# Reading a nanobody interface with TusA

The target is the sulfurtransferase TusA, a small sulfur-carrying protein. Its binding site is mostly helical, with a greasy patch bordered by charged side chains and short loops.

Target sequence: MSVTPNQTLDARNMSCPMPVLKTKKAMKGMEIGHVLEIIATDPGSMKDMASFCRTTGQELISSEEKSDKTYRFLIKKNK

The binder is a 122-residue nanobody, starting from: QVQLQESGGGLVQAGGSLRLSCAASGNLDAIFFGGWYRQAPGKERELVAGINIDGSTRYADSVKGRFTISRDNAKNTVYLQMNSLKPEDTAVYYCAVLVVNYRSEDPLTFYWGQGTQVTVSS

The two are predicted to dock like this:
Amino acid sequence: MSVTPNQTLDARNMSCPMPVLKTKKAMKGMEIGHVLEIIATDPGSMKDMASFCRTTGQELISSEEKSDKTYRFLIKKNK
Amino acid sequence: QVQLQESGGGLVQAGGSLRLSCAASGNLDAIFFGGWYRQAPGKERELVAGINIDGSTRYADSVKGRFTISRDNAKNTVYLQMNSLKPEDTAVYYCAVLVVNYRSEDPLTFYWGQGTQVTVSS
């Protein structure tokens, strides 16, 4: 089952807390119900994005470590 | 809204220890991320150590085994214990925090401290 994102954020080659800060900024401009895709390389992003969604009330649709050691997140804006 | 109070820097002999503190006060519920960056003259600012809200930590390779980051959630304070200091650790150390305010429409806000000088003499 695939979800087509409304926007993609490139957060590769940055470390904590920069992927979360950029995610926050990107979502601020998005409409409720839209989905943001984030591509990151910092392994700490897995926990950071889960914590971000819990903190801000957004929905973490998927969180995946790819074979090339990138991390892909789909976050739906609920608030 | 949020103010950071940095302390603990100074001049120390090689092999010595310092403990940096960064206390956040004001309109916040918690620290989502806290850490220290450092910048030596002529160099880029680099992450030294960081600690997330879940307690997980990370360190620059150059400080592993010598520096320990910790947090006191009741005081909204982050600490950096710096042991076995070397002259190459000489830099301005900047506290950086991402604070949470659950009652704000923008609940995550990032703050930099003013910086504290650490000088390690040989």

Numbering is sequential along each chain, without an antibody scheme. Every structure and binding effect here is predicted, and none is measured. Each trial modifies the current lead, initially the starting design, and substitutions are always in the binder.

## Trial 1: Ala30→Ile, Tyr102→Arg, Phe110→Leu

Ala30 in CDR1 has no stable contact. In CDR3, Tyr102 rests on the target's Thr55, and Phe110 on its Pro17 and Leu21. Versus the current lead, the variant is predicted to bind about equally well.

Ile30 finds no partner, Arg102 only grazes Thr55, and Leu110 keeps Leu21 alone. Binder Leu98 and Leu108 also lose packing, so the contacts do not explain the tie. The starting design stays.

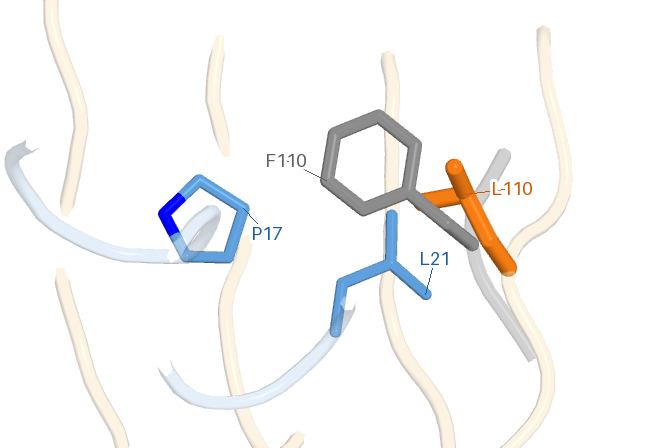
Phe110→Leu beside target Pro17 and Leu21, with the old side chain gray, the new one orange and target residues blue. In every panel, a dashed line is a polar contact in that particular model; the text goes by what most predictions agree on, which may be fewer bonds.

## Trial 2: Phe32→Glu, Arg58→Ser, Asp106→Pro

Phe32 in CDR1 covers the target's Val20, Ser51 and Phe52. Arg58 in CDR2 touches target Cys16 and pairs with Asp42, while Asp106 in CDR3 pairs with target Lys24 and Lys28. These substitutions are expected to weaken the complex.

No reliable binding arrangement emerges. Putting charge on a greasy patch and removing salt bridges could both contribute.

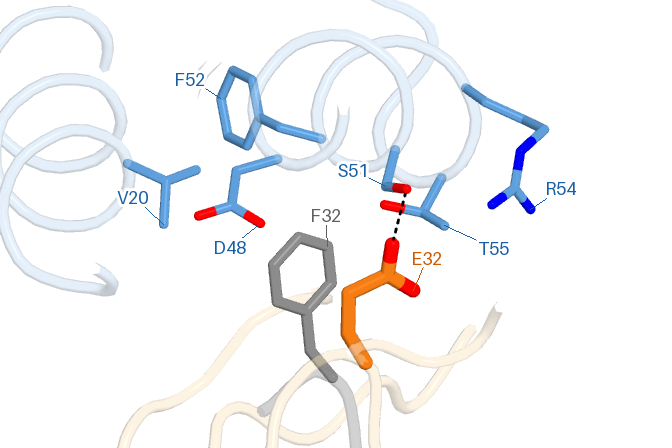
Phe32→Glu near target Val20, Ser51 and Phe52.

## Trial 3: Asn52→Glu, Arg58→Pro, Leu98→Glu

Asn52 in CDR2 hydrogen-bonds to the target's Asp48, Arg58 engages its Cys16 and Asp42, and Leu98 in CDR3 touches its Leu21. Predicted affinity worsens.

The binder's placement becomes uncertain. Glutamate may be repelled by Asp48 and poorly suited to Leu21, while proline could distort the binder's strand.

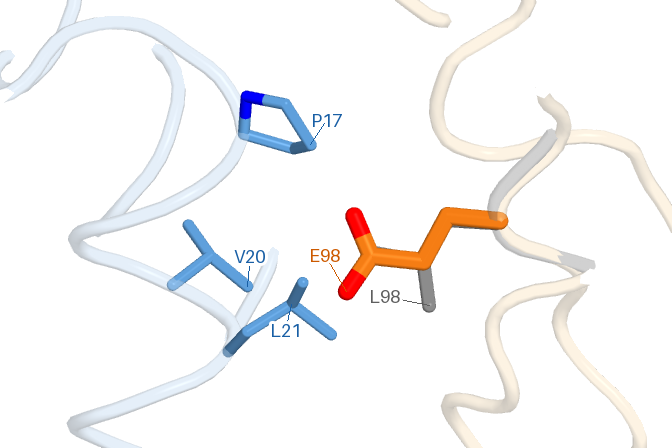
Leu98→Glu, overlaid on the earlier design's pose, near target Pro17, Val20 and Leu21.

## Trial 4: Phe32→Ala, Leu98→Tyr, Phe110→Asp

Together, the original residues cover the target's Pro17, Val20, Leu21, Ser51 and Phe52. The variant is modelled as a poorer binder than the current lead.

It has no dependable docking position. Losing both phenylalanine rings plausibly leaves the hydrophobic patch poorly covered.

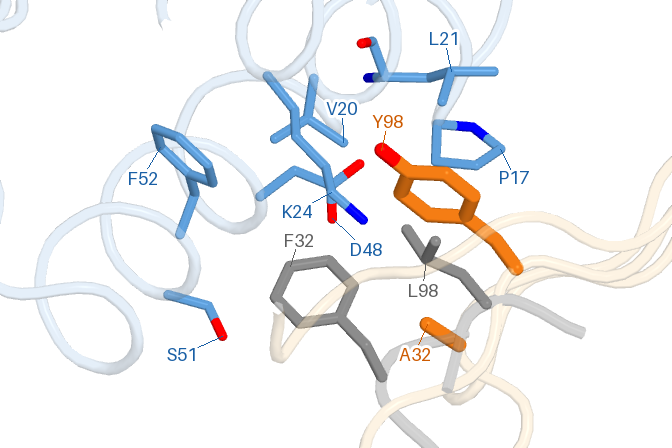
Leu98→Tyr and Phe32→Ala near target Val20, Leu21 and Phe52.

## Trial 5: Leu98→Val, Val100→Ser, Phe110→Met

In CDR3, Leu98 meets target Leu21, Val100 meets Thr55, and Phe110 meets Pro17 and Leu21. Against the current lead, this variant is predicted to be the weaker binder.

Again the complex is poorly defined. Smaller or more flexible side chains may fit less snugly, though none can be blamed individually.

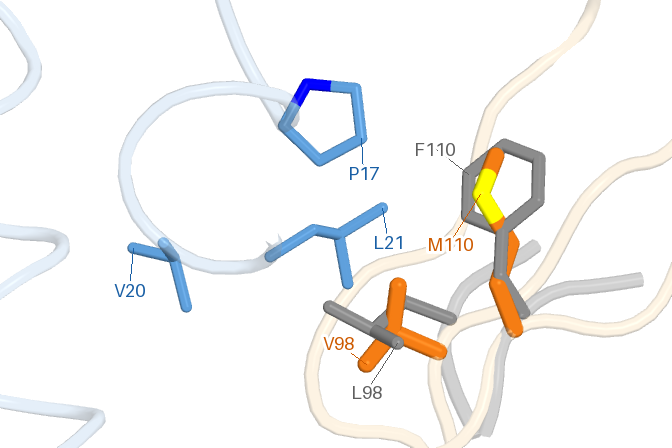
Leu98→Val and Phe110→Met near target Pro17, Val20 and Leu21.

## Trial 6: Ser56→Asp

Ser56 in CDR2 only brushes the target's Lys47. The substitution is expected to strengthen the complex greatly, and the variant becomes the current lead.

Asp56 packs against Lys47, whose positive charge probably suits it. Binder Asn52 and Asp54 gain hydrogen bonds to target Ser51, and Asp54 pairs with target Arg54. A better-seated CDR2 apparently outweighs losing some CDR3 packing and the salt bridge from binder Arg58 to target Asp42.

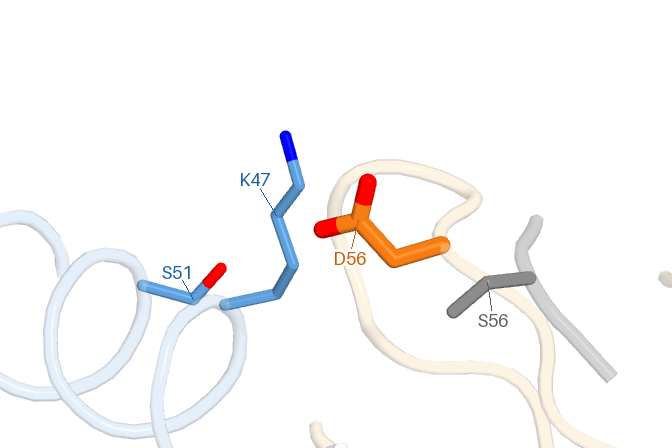
Ser56→Asp beside target Lys47 and Ser51.

## Trial 7: Asp56→Thr

Asp56 lies against the target's Lys47. Predicted affinity falls sharply.

Threonine hardly reaches Lys47, and the new bonds to target Ser51 and Arg54 vanish, although some earlier contacts return. Neither small hydroxyl residue supports this network, suggesting that the negative charge matters. Asp56 stays.

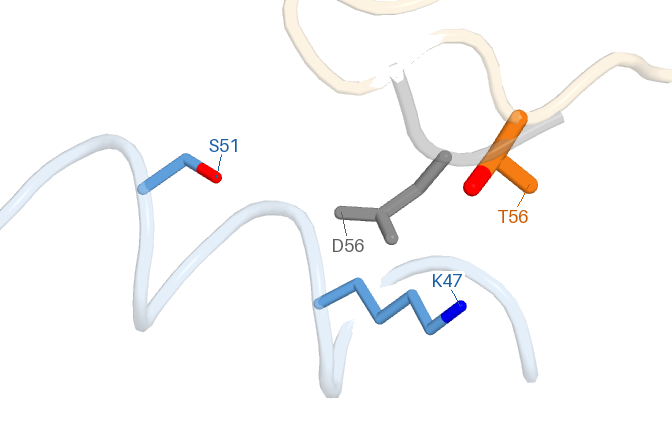
Asp56→Thr beside target Lys47 and Ser51.

## Trial 8: Phe33→Met, Asp106→Glu, Phe110→Leu

Phe33 in CDR1 covers the target's Cys16 and Pro17, Asp106 pairs with its Lys24, and Phe110 touches its Pro17 and Leu21. This combination is predicted to be a poorer binder than the current lead.

Met33 keeps both partners and adds target Asp48, Glu106 switches to Lys28, and Leu110 retains only Leu21. Removing both rings from Pro17 may be the cost, since proline stacks well against aromatics.

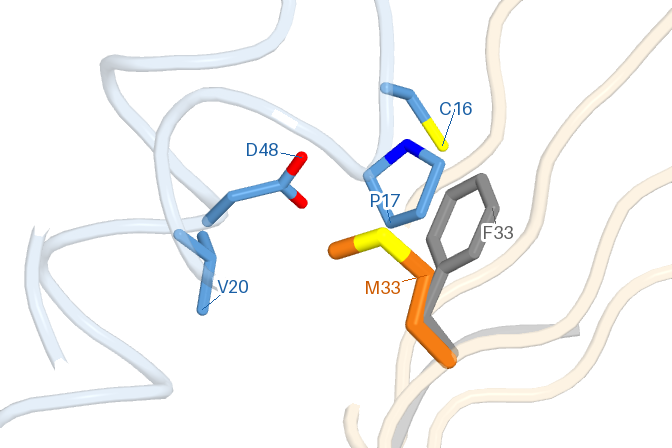
Phe33→Met near target Cys16, Pro17 and Asp48.

## Trial 9: Leu98→Phe

In the current lead, Leu98 lightly touches the target's Pro17, Val20 and Leu21. The phenylalanine variant is computed to be the weaker binder.

Phe98 packs against all three, and binder Tyr37 and Leu47 reach target Ser15, but binder Asn52 loses its bond to target Ser51. The ring may nudge the binder out of position: more contact need not mean a better fit.

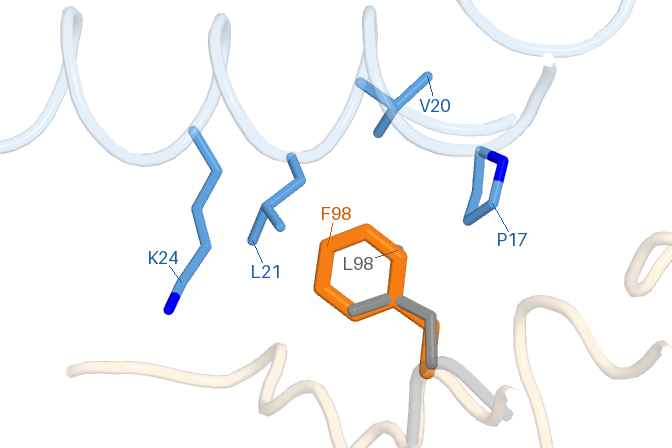
Leu98→Phe near target Pro17, Val20 and Leu21.

## Trial 10: Phe33→Trp, Glu105→Gly, Leu108→Trp

Phe33 covers target Cys16 and Pro17. In CDR3, Glu105 has no lasting partner, while Leu108 touches target Lys24 and Phe52 and makes a backbone hydrogen bond with Lys24. The set is expected to strengthen the complex, and becomes the current lead.

Trp33 keeps its partners, and Gly105 grazes target Lys28. Trp108 gives up the hydrogen bond but spans Lys24, Phe52, Thr55 and Thr56. Binder Arg58 trades target Cys16 and Asp48 for Asp42. Broader aromatic coverage plausibly helps, but no substitution is isolated.

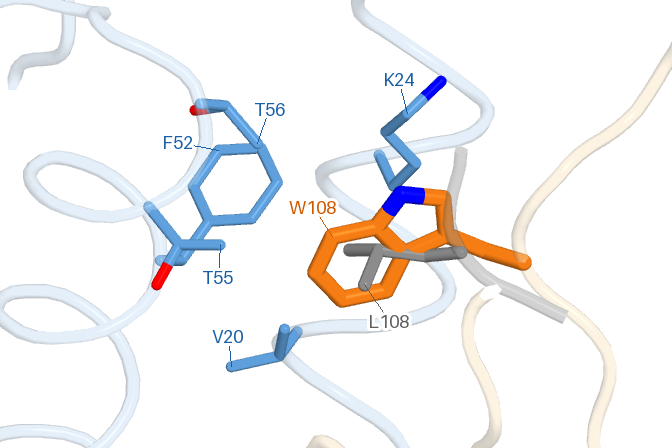
Leu108→Trp near target Lys24, Phe52, Thr55 and Thr56.

## Trial 11: Phe32→His, Trp33→Val, Leu98→Ile

Phe32 sits on the target's Val20, Ser51 and Phe52, Trp33 on its Cys16 and Pro17, and Leu98 on its Pro17 and Leu21. Predicted affinity drops steeply.

No convincing arrangement forms. A polar ring, a much smaller residue and altered branching probably disrupt the hydrophobic core together.

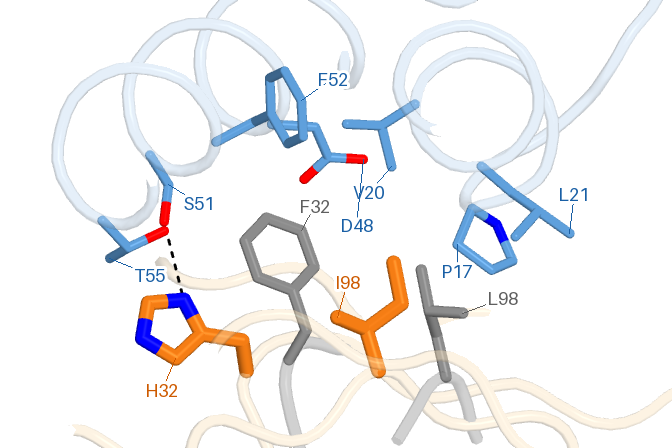
Phe32→His and Leu98→Ile near target Val20, Leu21 and Phe52.

## Trial 12: Asn52→Leu, Arg58→Phe, Leu98→Ala

Asn52 bonds to target Asp48 and Ser51, Arg58 engages target Asp42 and Pro43, and Leu98 meets target Pro17 and Leu21. The variant is modelled as a far poorer binder.

Its position cannot be assigned with confidence. Leucine and phenylalanine cannot supply the polar bonds, and alanine probably leaves a gap.

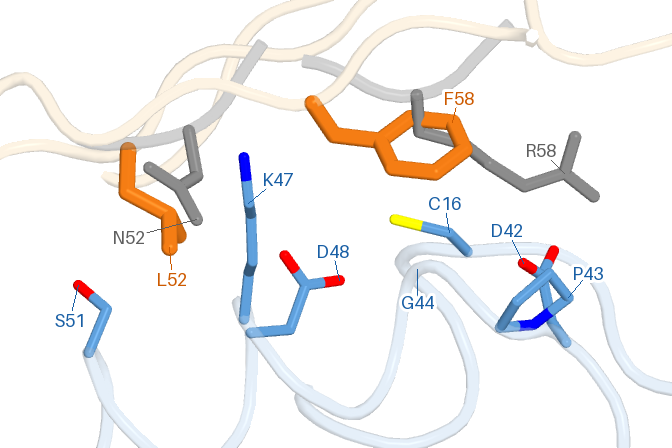
Asn52→Leu and Arg58→Phe near target Asp42, Asp48 and Ser51.

## Trial 13: Ile53→Leu, Asp56→Tyr, Arg58→His

In CDR2, Ile53 skims the target's Ser51, Arg54 and Thr55, Asp56 meets its Lys47, and Arg58 its Asp42 and Pro43. Versus the current lead, this variant is predicted to be much weaker.

Leu53 remains peripheral, Tyr56 still packs against Lys47, and His58 touches target Cys16 with no salt bridge. Packing alone apparently cannot replace complementary charges.

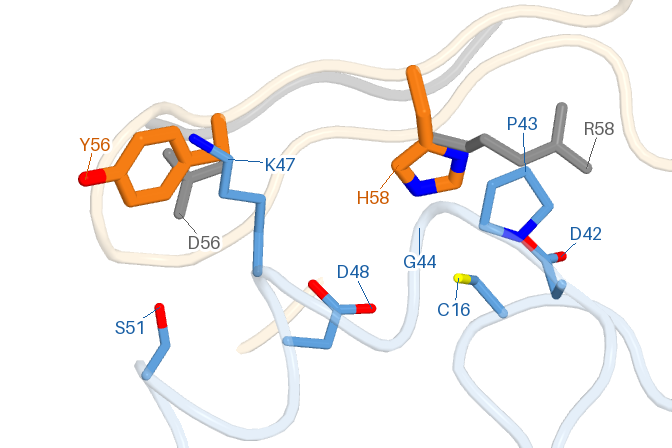
Arg58→His and Asp56→Tyr near target Cys16, Asp42 and Lys47.

## Trial 14: Arg58→Leu, Leu98→Phe, Gly105→Phe

Arg58 engages target Asp42 and Pro43, Leu98 touches target Pro17 and Leu21, and Gly105 grazes target Lys28. These substitutions are expected to weaken the complex considerably.

Leu58 moves to target Cys16, Phe98 meets target Val20 and Leu21, and Phe105 has no stable partner. The lost salt bridge probably compounds the penalty predicted earlier for Phe98.

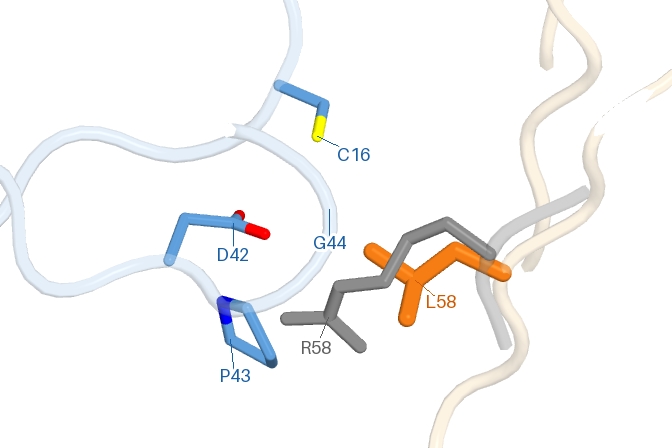
Arg58→Leu near target Cys16, Asp42 and Pro43.

## Trial 15: Gly105→Phe

Gly105 makes only glancing contact with the target's Lys28. Predicted affinity is essentially maintained, and the current lead stays.

Phenylalanine also only grazes Lys28, so this position probably faces solvent. That points to positions 58 and 98 as the trouble in the previous trial.

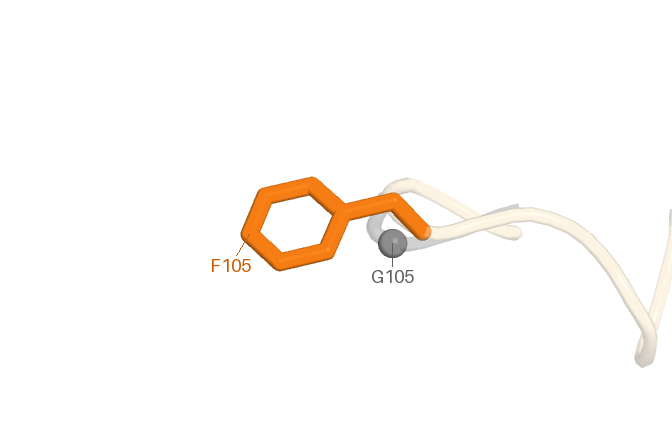
Gly105→Phe, with no target residue close enough to draw.

## Trial 16: Leu28→Ile, Gly105→Glu, Phe110→Leu

Leu28 in CDR1 has no regular contact, Gly105 brushes target Lys28, and Phe110 covers target Pro17, Met18 and Leu21. The variant is modelled as a better binder, and becomes the current lead.

Ile28 still lacks a partner, the restored Glu105 only skims Lys28, and Leu110 keeps just Leu21. The contacts do not explain the gain, and Leu110 has also appeared in variants predicted to be equal or weaker.

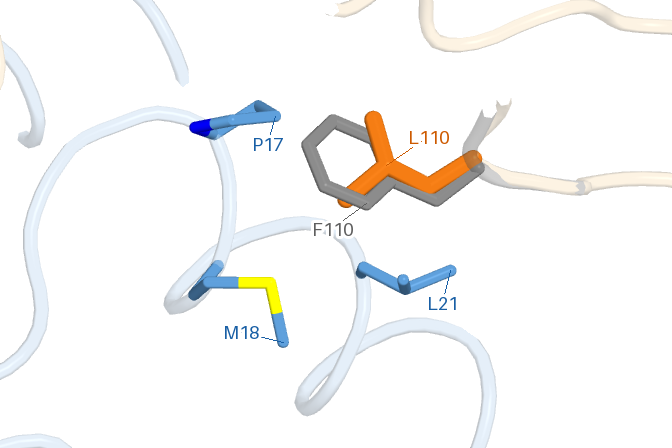
Phe110→Leu near target Pro17, Met18 and Leu21.

## Trial 17: Phe32→Ile

Phe32 packs against the target's Val20, Ser51 and Phe52. Against the current lead, the isoleucine variant is predicted to be the weaker binder.

Ile32 loses that packing and merely grazes target Thr55, while binder Asn52 loses its bond to Ser51. Hydrophobicity alone seems insufficient without the ring's reach and flat shape.

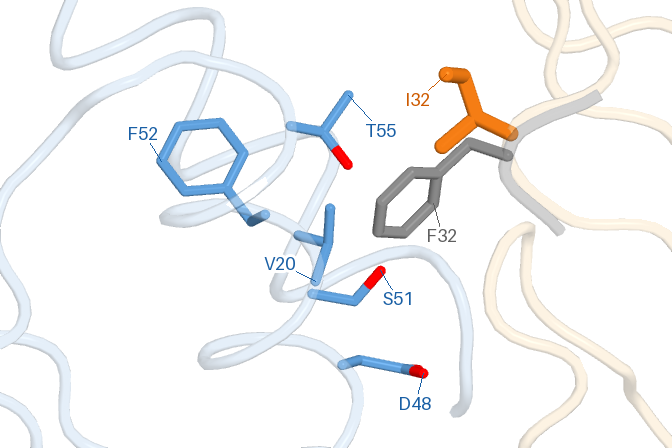
Phe32→Ile near target Val20, Ser51, Phe52 and Thr55.

## The resulting design

The best design comes from trial 16 and carries Leu28→Ile, Phe33→Trp, Ser56→Asp, Leu108→Trp and Phe110→Leu. It has a confidently modelled interface and is predicted to bind far better than the start.

Final sequence: QVQLQESGGGLVQAGGSLRLSCAASGNIDAIFWGGWYRQAPGKERELVAGINIDGDTRYADSVKGRFTISRDNAKNTVYLQMNSLKPEDTAVYYCAVLVVNYRSEDPWTLYWGQGTQVTVSS

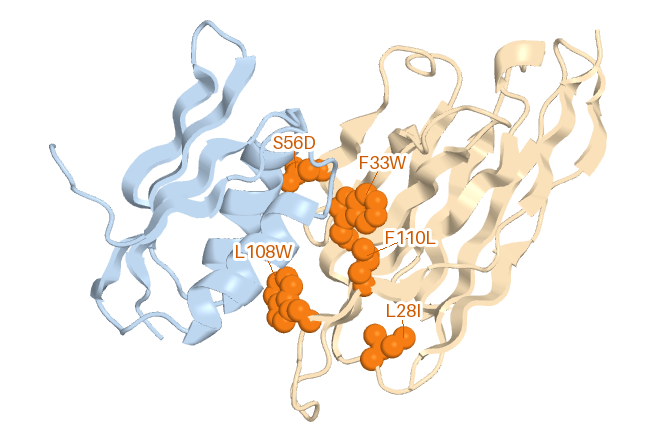
The final complex, with the target pale blue, the binder pale orange and side chains that differ from the start as orange spheres.

## What TusA wants from a binder

The predictions favor a hydrophobic core with well-matched shapes. Binder Phe32 covers target Val20 and Phe52, Trp33 covers Cys16 and Pro17, and Trp108 spans Lys24, Phe52, Thr55 and Thr56, though the tryptophans were only tested together. Binder Leu98 and Leu110 meet target Leu21, while framework Tyr37 and Leu47 rest against target Ser15.

They also favor a polar CDR2: Asp56 beside target Lys47, Asn52 bonding to target Asp48 and Ser51, Asp54 pairing with target Arg54, and Arg58 with target Asp42. Asp56 has the clearest support from single substitutions.

Binder position 105 appears tolerant. The predictions argue against removing the ring at 32, enlarging 98 to phenylalanine, putting charge into the core, or replacing CDR2's charged and hydrogen-bonding side chains with greasy ones.